The target is a DUF2267 domain-containing protein from Ohtaekwangia sp.

Target sequence: MFEAHEVEARKFVGQVAAEMNQPEDHQTVMRVMTSVFHAIRDVITVEESLHLIAQLPLYIKGLYVTEWHLGEKKKMKDKDDFIESLLLKNDKTGALDFGTDEKALTRTKAVIKVLKRKVSPGLIEKLIAQFPADLKDLWYEDAVAGSPAKSIL

Starting minibinder: SISEYLAKEARPLIKMIAKQSNPKKSSKKAGSLLLLIIILYREDISYLNEFQKSLEEIASKTKRKDNKKRIEFIIKVIKLLKKMQ

Predicted complex (target, then binder):
């Protein structure tokens, strides 16, 4: 019972590690995942967070719910707001984990890509609907023609 | 039962959140309680009725603003989980 939950959680973490190109550094992966989950949690309603948690492995649910509180949420409008949110989730490591716009957005997309594999498409659509327009592309793999160095493809 | 075992773990957390002076430890206990509530909601909703009543009582007696806010958030989560049934 608990062993099956552990296996499922290790698989999730391993998939994020692979998407981040950091298969050996699970401590960084766990910090990044937690910060990204908490930033998503700040955008969506508590109701949708509960629906999301229901589809996550037990240990990953545990990461999601840490430090969850009633607070007036700052309205996020754009990627700069979201990146600021990521940086603030851990005052000791935020700059290391998300210190450039490219790193912050790339790592966010890595977590979301794995999340989309785990969570039902219907729920993913509901989460995207709660994201502001500038942030919706975090949920899609889009390549920008004419900027090969910036394309993660 | 496994549900009653988890409920036995949850009950002291309710009291500890209200009394904890260290915000980081209080927040950690609140996270643990939230996780147990989310597990128990799927097992037997009657535990949520018990916990809501206990949390509402303790919230009325809790003077630390941050602990009171954590307790009130947990109550909100319980109410939402009941509606999702």

Every structure and binding outcome here comes from prediction rather than measurement.

## Round 1: Lys69→Trp

The Lys69→Trp variant is predicted to bind less tightly than the incumbent, the best design so far, which for now is the starting binder. The binder's lysine only grazes the target's Leu70, while tryptophan lies against the target's His69, Leu70 and Gly71. That added contact brings no benefit, and the contacts alone don't say why.

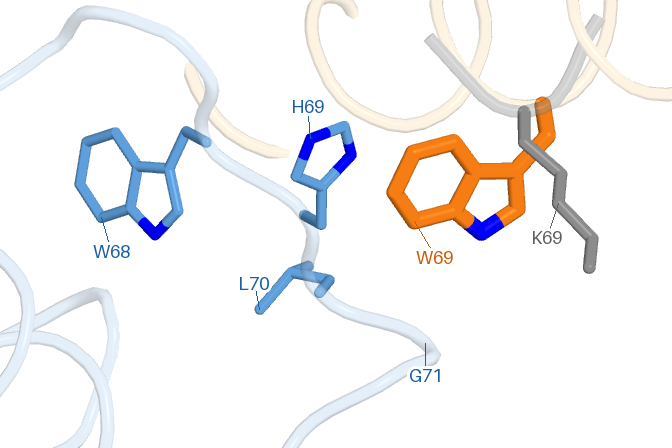
Lys69→Trp beside the target's Trp68, His69, Leu70 and Gly71, with the old side chain gray, the new one orange and the target's residues blue. Dashes in these pictures mark polar contacts in a single prediction; the discussion ignores those that don't recur across predictions.

## Round 2: Ile38→Val

Checked in silico, Ile38→Val looks like a downgrade. Ile38, on the binder's second helix, rests on the target's Ile53. Valine keeps that contact and also meets the target's Lys61, but it is a carbon smaller and may fill this greasy spot less well.

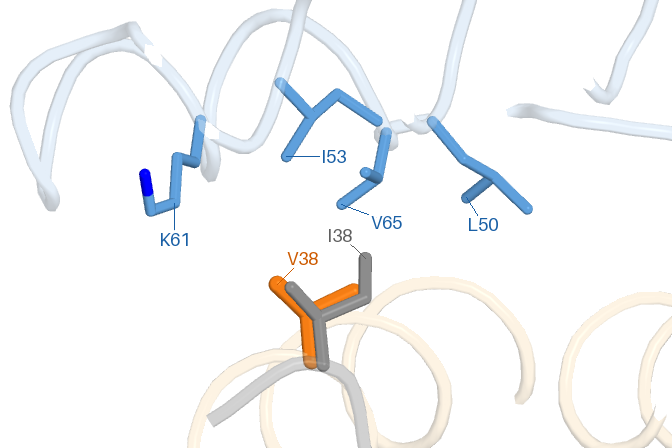
Ile38→Val with the target's Leu50, Ile53, Lys61 and Val65.

## Round 3: Ile38→Tyr

The Ile38→Tyr variant is expected to bind far less avidly than the incumbent. The prediction cannot place it reliably on the target, so there are no new contacts to read. A rigid ring with a polar tip is plausibly too much for the space beside the target's Ile53.

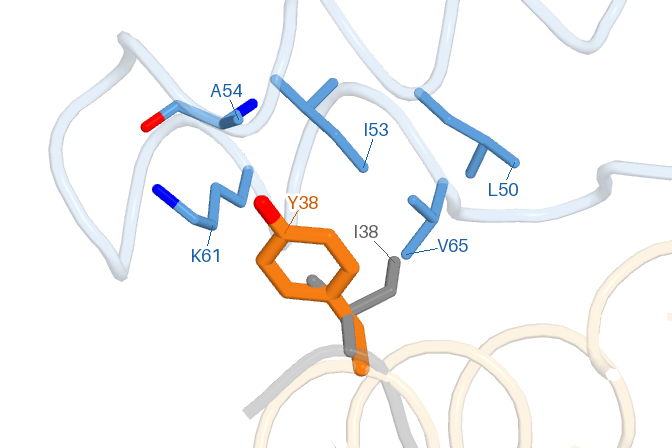
Ile38→Tyr with the target's Leu50, Ile53, Ala54, Lys61 and Val65.

## Round 4: Ser27→Glu + Leu34→Ala + Ile39→Val + Leu80→Phe

Predicted binding after Ser27→Glu + Leu34→Ala + Ile39→Val + Leu80→Phe is far worse than the incumbent's, and no trustworthy arrangement emerges. The changes shrink the side chains that cover the target's Val65, Trp68 and Leu58, enlarge the one against its Val46, Glu47 and Leu50, and put an acid near its Glu67. Any of these could contribute.

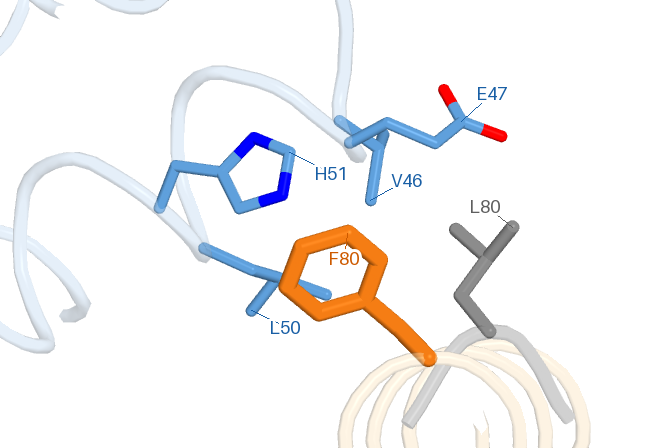
Leu80→Phe with the target's Val46, Glu47, Leu50 and His51.

## Round 5: Leu34→Met

The computed verdict on Leu34→Met is reduced binding. Both side chains reach from the second helix to the target's Val65 and Trp68, so the contacts don't explain the drop. Perhaps unbranched, flexible methionine sits less snugly than leucine.

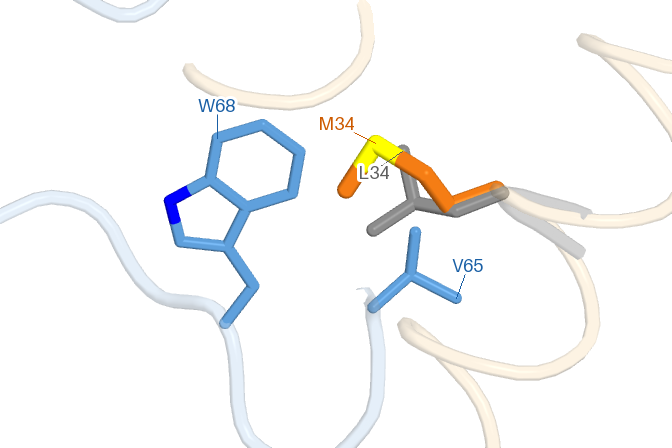
Leu34→Met with the target's Val65 and Trp68.

## Round 6: Ile2→Thr + Ser27→Gln + Lys76→Asn + Leu80→Ala

The Ile2→Thr + Ser27→Gln + Lys76→Asn + Leu80→Ala variant is modelled as a weaker binder than the incumbent. The binder's Thr2 still meets the target's Met1, and its Gln27 leans on the target's Glu67 while hydrogen bonding to the backbone of Trp68.

On the binder's fourth helix, however, Asn76 loses lysine's faint contact, and Ala80 only brushes the target's Val46 and Leu50, which leucine covered along with Glu47. That lost hydrophobic cover is a reasonable suspect, though it is not tested alone.

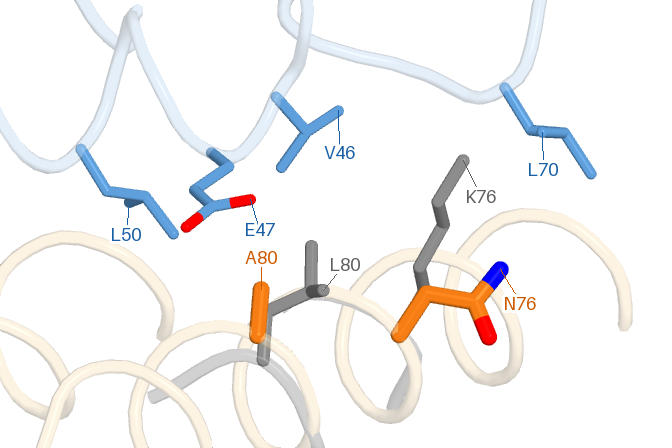
Leu80→Ala and Lys76→Asn with the target's Val46, Glu47, Leu50 and Leu70.

## Round 7: Phe73→Trp

In silico, Phe73→Trp looks like a major downgrade. From the fourth helix, Phe73 bridges the target's helical Val46 and its loop residues Trp68, His69 and Leu70. Tryptophan retains only Trp68 and Leu70, which suggests that the larger ring cannot settle between helix and loop as phenylalanine does.

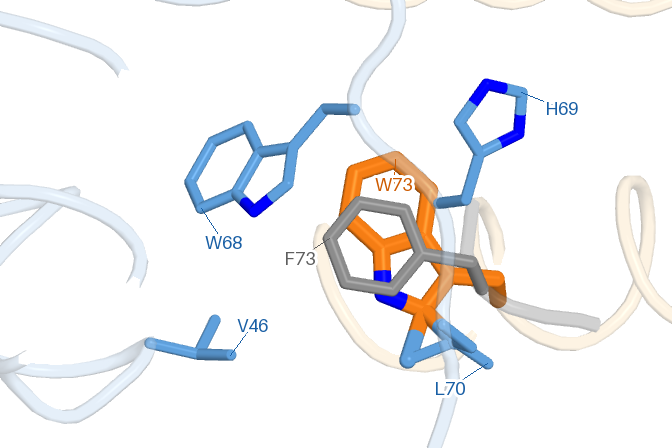
Phe73→Trp with the target's Val46, Trp68, His69 and Leu70.

## Round 8: Gly31→Leu + Glu72→Trp + Phe73→Val + Leu80→Tyr

The Gly31→Leu + Glu72→Trp + Phe73→Val + Leu80→Tyr variant is expected to bind much less avidly than the incumbent. Its position on the target is left uncertain. It gives up the bridging Phe73 ring while adding bulk near the target's Val65, Leu70 and Leu50, so both a cavity and crowding are possible.

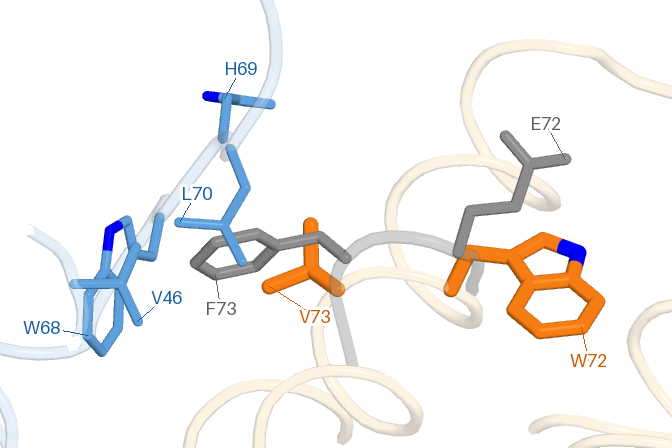
Phe73→Val and Glu72→Trp with the target's Val46, Trp68, His69 and Leu70.

## Round 9: Leu35→Trp

Modelled binding after Leu35→Trp is on par with the incumbent's. Leucine, on the second helix, lies over the target's Lys61 and Gly62. Tryptophan instead covers the target's Leu58, Tyr59 and Gly62 and hydrogen bonds to the Leu58 backbone. There seems to be room for a big ring here, but the exchange earns nothing overall and Leu35 stays.

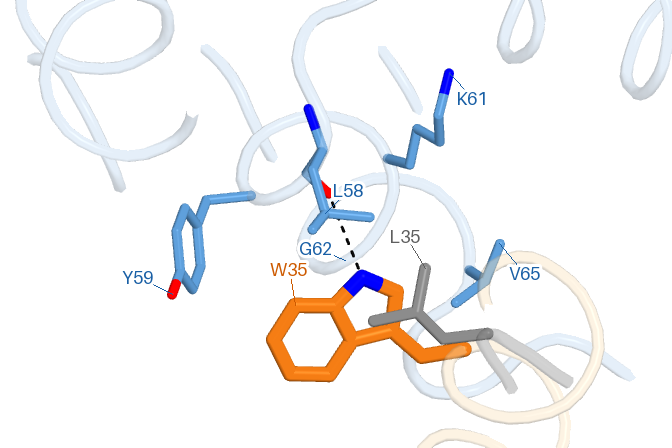
Leu35→Trp with the target's Leu58, Tyr59, Lys61, Gly62 and Val65.

## Round 10: Ser27→Gly + Arg42→Tyr + Leu80→Tyr + Leu81→Thr

The predicted verdict on Ser27→Gly + Arg42→Tyr + Leu80→Tyr + Leu81→Thr is sharply reduced binding, with no dependable model of the complex. The binder's Ser27 and Arg42 make only glancing contact to begin with, whereas its Leu80 and Leu81 both press on the target's Leu50. Making that pair more polar and altering its shape may be the trouble, though the changes can't be separated.

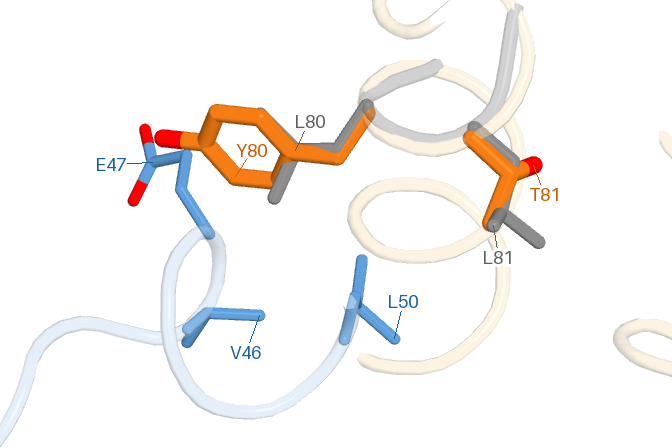
Leu80→Tyr and Leu81→Thr, laid onto the earlier design's pose, with the target's Val46, Glu47 and Leu50.

## Round 11: Ile2→Val + Ser27→Arg + Arg42→Ile + Met84→Gln

The Ile2→Val + Ser27→Arg + Arg42→Ile + Met84→Gln variant is computed to bind far less tightly than the incumbent. It too finds no convincing placement. Met84, near the binder's C-terminus, had covered the target's Leu50 and His51, and glutamine offers similar length with a polar end. That could suit Leu50 poorly, but the other changes remain suspects.

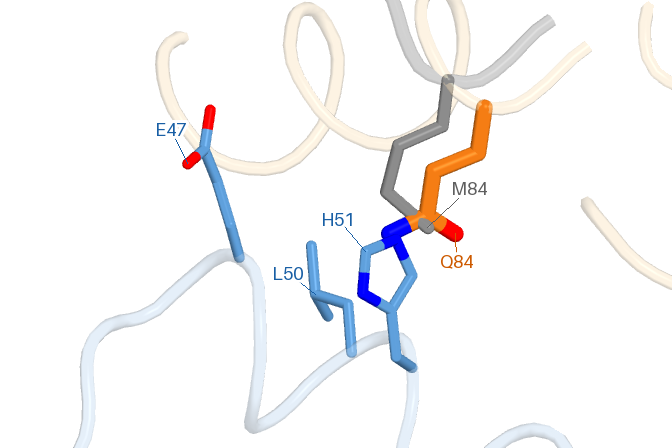
Met84→Gln with the target's Glu47, Leu50 and His51.

## Round 12: Leu34→Tyr

Checked computationally, Leu34→Tyr looks like a steep downgrade. Tyrosine keeps the target's Val65 and Trp68 and adds a hydrogen bond to the Trp68 backbone. The binder's Ser27 and Ile38 also gain contact with the target's Glu67 and Lys61, respectively. These gains don't account for the result, though the ring may be nudging the helix into a poorer fit.

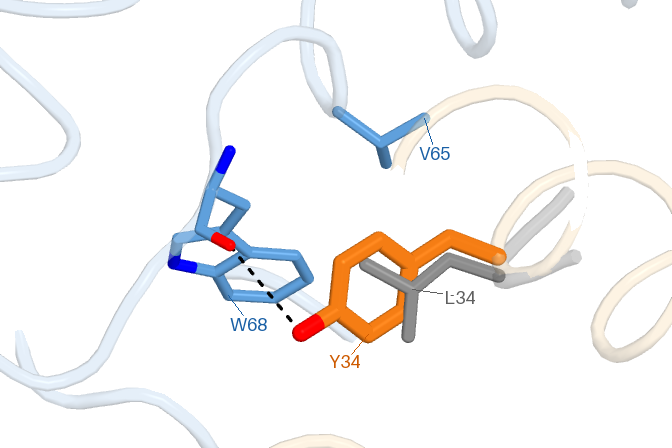
Leu34→Tyr with the target's Val65 and Trp68.

## Round 13: Gly31→Ser

The Gly31→Ser variant is predicted to bind more avidly than the incumbent, and takes its place. Glycine, on the second helix, hardly reaches the target's Val65, while serine hydrogen bonds to the backbone of the target's Glu67. Loops often leave backbone groups free for such a partner, and serine is probably small enough to supply one without crowding. Replacing glycine may also steady the helix.

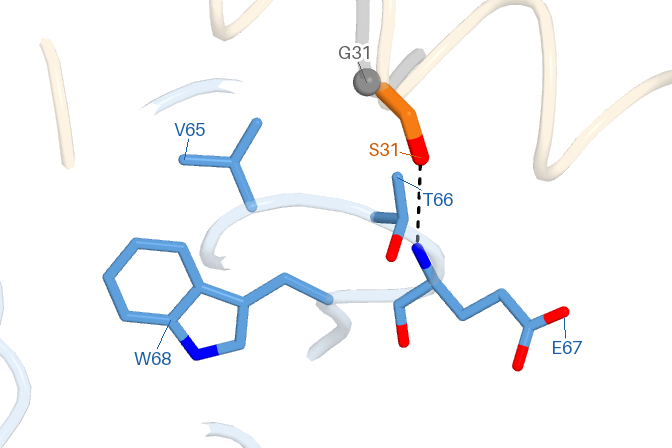
Gly31→Ser with the target's Val65, Thr66, Glu67 and Trp68.

## Round 14: Ser27→Thr + Ile38→Met

Binding after Ser27→Thr + Ile38→Met is predicted to be worse than that of the new incumbent. Threonine sits more fully against the target's Glu67, and methionine reaches the target's Leu50 as well as Ile53. Neither change is isolated, but together with the valine and tyrosine results, this hints that position 38 prefers isoleucine's particular shape.

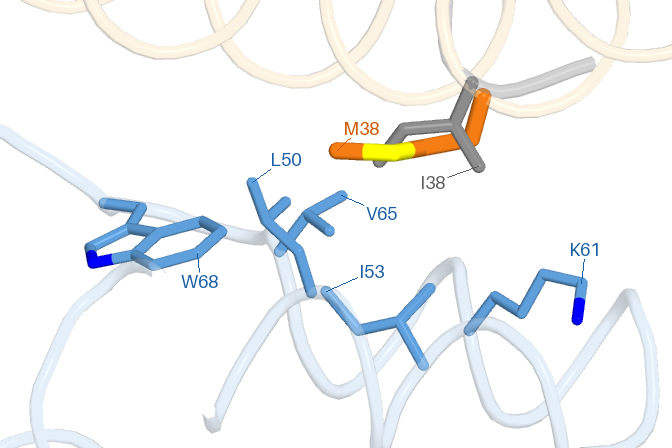
Ile38→Met with the target's Leu50, Ile53, Lys61, Val65 and Trp68.

## Round 15: Tyr41→Ala + Lys76→Tyr

The modelled verdict on Tyr41→Ala + Lys76→Tyr is improved binding, and both changes carry forward. On the fourth helix, Lys76 only skims the target's Val46 and Leu70, whereas tyrosine lays a broad ring against these hydrophobic residues. The binder's position 41 has no lasting target contact before or after, though nearby Ile38 now reaches the target's Leu50. The new ring is an appealing explanation, but the credit belongs to the pair.

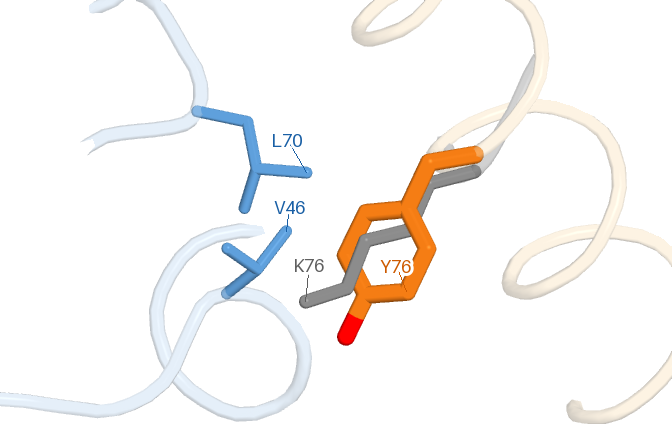
Lys76→Tyr with the target's Val46 and Leu70.

## Round 16: Glu43→Asp

The Glu43→Asp variant is expected to bind about as tightly as the incumbent. Neither acid makes steady contact with the target from this spot on the second helix, so shortening the side chain while keeping its charge plausibly matters little. Glu43 stays.

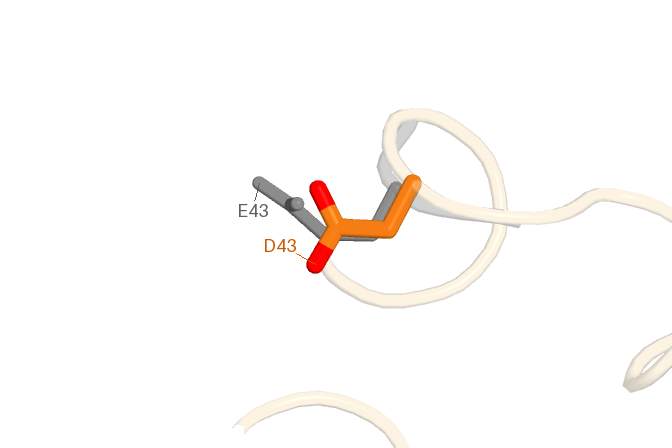
Glu43→Asp, with no target residue close enough to be drawn.

## Round 17: Ile37→Ala

In silico, Ile37→Ala looks like a step down. Neither side chain engages the target, yet the neighbors respond. The binder's Ile38 trades the target's Leu50 for Lys61, and its Arg42 loses a hydrogen bond that the incumbent makes to the backbone of the target's Ala54. Ile37 may therefore help position the second helix from behind the interface.

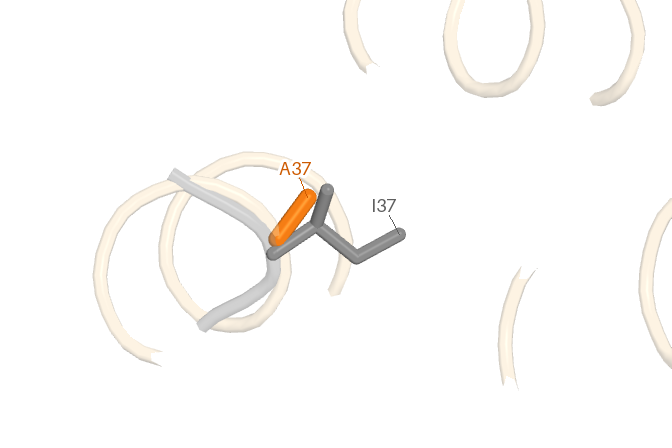
Ile37→Ala, with no target residue near enough to be shown.

## Round 18: Ala30→Met + Leu34→Ile + Arg42→Pro + Ser60→Lys

The Ala30→Met + Leu34→Ile + Arg42→Pro + Ser60→Lys variant is predicted to bind more avidly than the incumbent, and replaces it. Met30 reaches the target's Trp68 and Leu70, which alanine could not. Position 34, resting on Trp68 in the previous incumbent, now meets the target's Val65. The binder's Pro42 gives up the hydrogen bond to the target's Ala54, and position 60, on the third helix, stays out of contact.

Elsewhere, the binder's Ser31 adds a hydrogen bond to the target's Val65 backbone, its Arg70 meets the target's Leu70, and its Lys83 forms a salt bridge with the target's Glu47. Its Phe73 lets go of the target's His69. Better hydrophobic cover of the loop may drive the gain, but no single change can claim it.

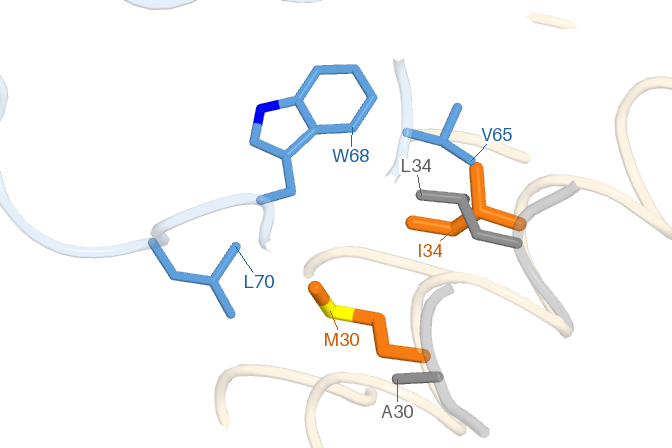
Leu34→Ile and Ala30→Met with the target's Val65, Trp68 and Leu70.

## Round 19: Leu80→Asn + Met84→Phe

Computed binding after Leu80→Asn + Met84→Phe is far worse than the incumbent's. Asparagine keeps the target's Leu50 but loses Val46 and Glu47. Phenylalanine adds the target's Glu47 to methionine's Leu50 and His51, and the binder's Lys83 loses its salt bridge. A polar amide on a greasy patch could be costly, as could a ring that disturbs the charge pair.

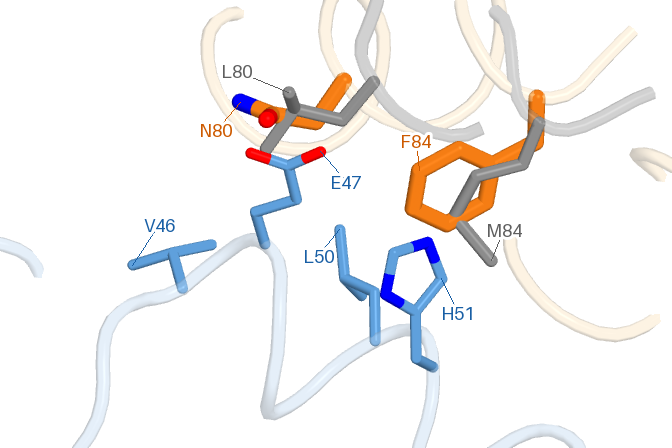
Met84→Phe and Leu80→Asn with the target's Val46, Glu47, Leu50 and His51.

## What this target wants

The best design is the one from round 18, carrying Ala30→Met + Gly31→Ser + Leu34→Ile + Tyr41→Ala + Arg42→Pro + Ser60→Lys + Lys76→Tyr. It is predicted to bind far better than the starting binder, with a confidently modelled interface.

Final sequence: SISEYLAKEARPLIKMIAKQSNPKKSSKKMSSLILLIIILAPEDISYLNEFQKSLEEIAKKTKRKDNKKRIEFIIYVIKLLKKMQ

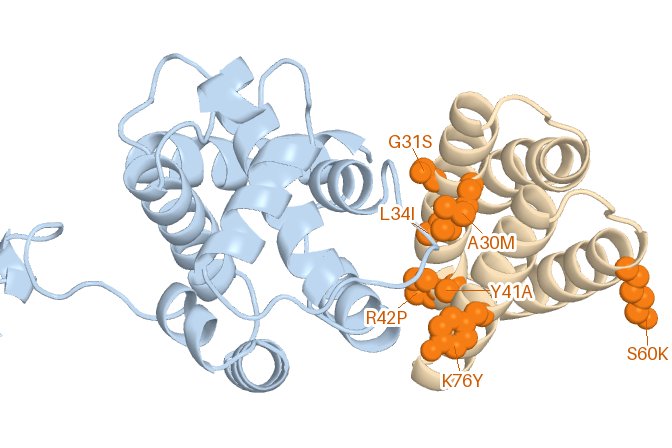
The whole final complex, with the target pale blue, the binder pale orange and the side chains that differ from the start as orange spheres.

The predictions favor a mostly hydrophobic face built from the binder's second and fourth helices, with its Ile2 touching the target's Met1. On the second helix, they favor branched aliphatic side chains at 34 and 38, against the target's Val65 and its Leu50 and Ile53, with Ile37 in support. A small serine at 31 bonds to the target's backbone at Val65 and Glu67, and Met30 covers the target's Trp68 and Leu70. Position 35 accepts leucine or tryptophan, and the binder's Ile39 covers the target's Leu58.

On the fourth helix, the predictions favor phenylalanine at 73, spanning the target's Val46, Trp68 and Leu70, with Tyr76 alongside on Val46. The binder's Val77, Leu80, Leu81 and Met84 surround the target's Leu50, and its Lys83 pairs with the target's Glu47. Every variant that replaces Leu80, Leu81 or Met84 fares worse, though always with other changes present.

The predictions argue against tyrosine at 34 or 38, tryptophan at 69 or 73, and trimming Ile37 or Ile38. More tentatively, they disfavor polar replacements around the target's Leu50. Extra contacts alone are a poor guide: the favored designs keep a close-fitting hydrophobic center and add to its edges.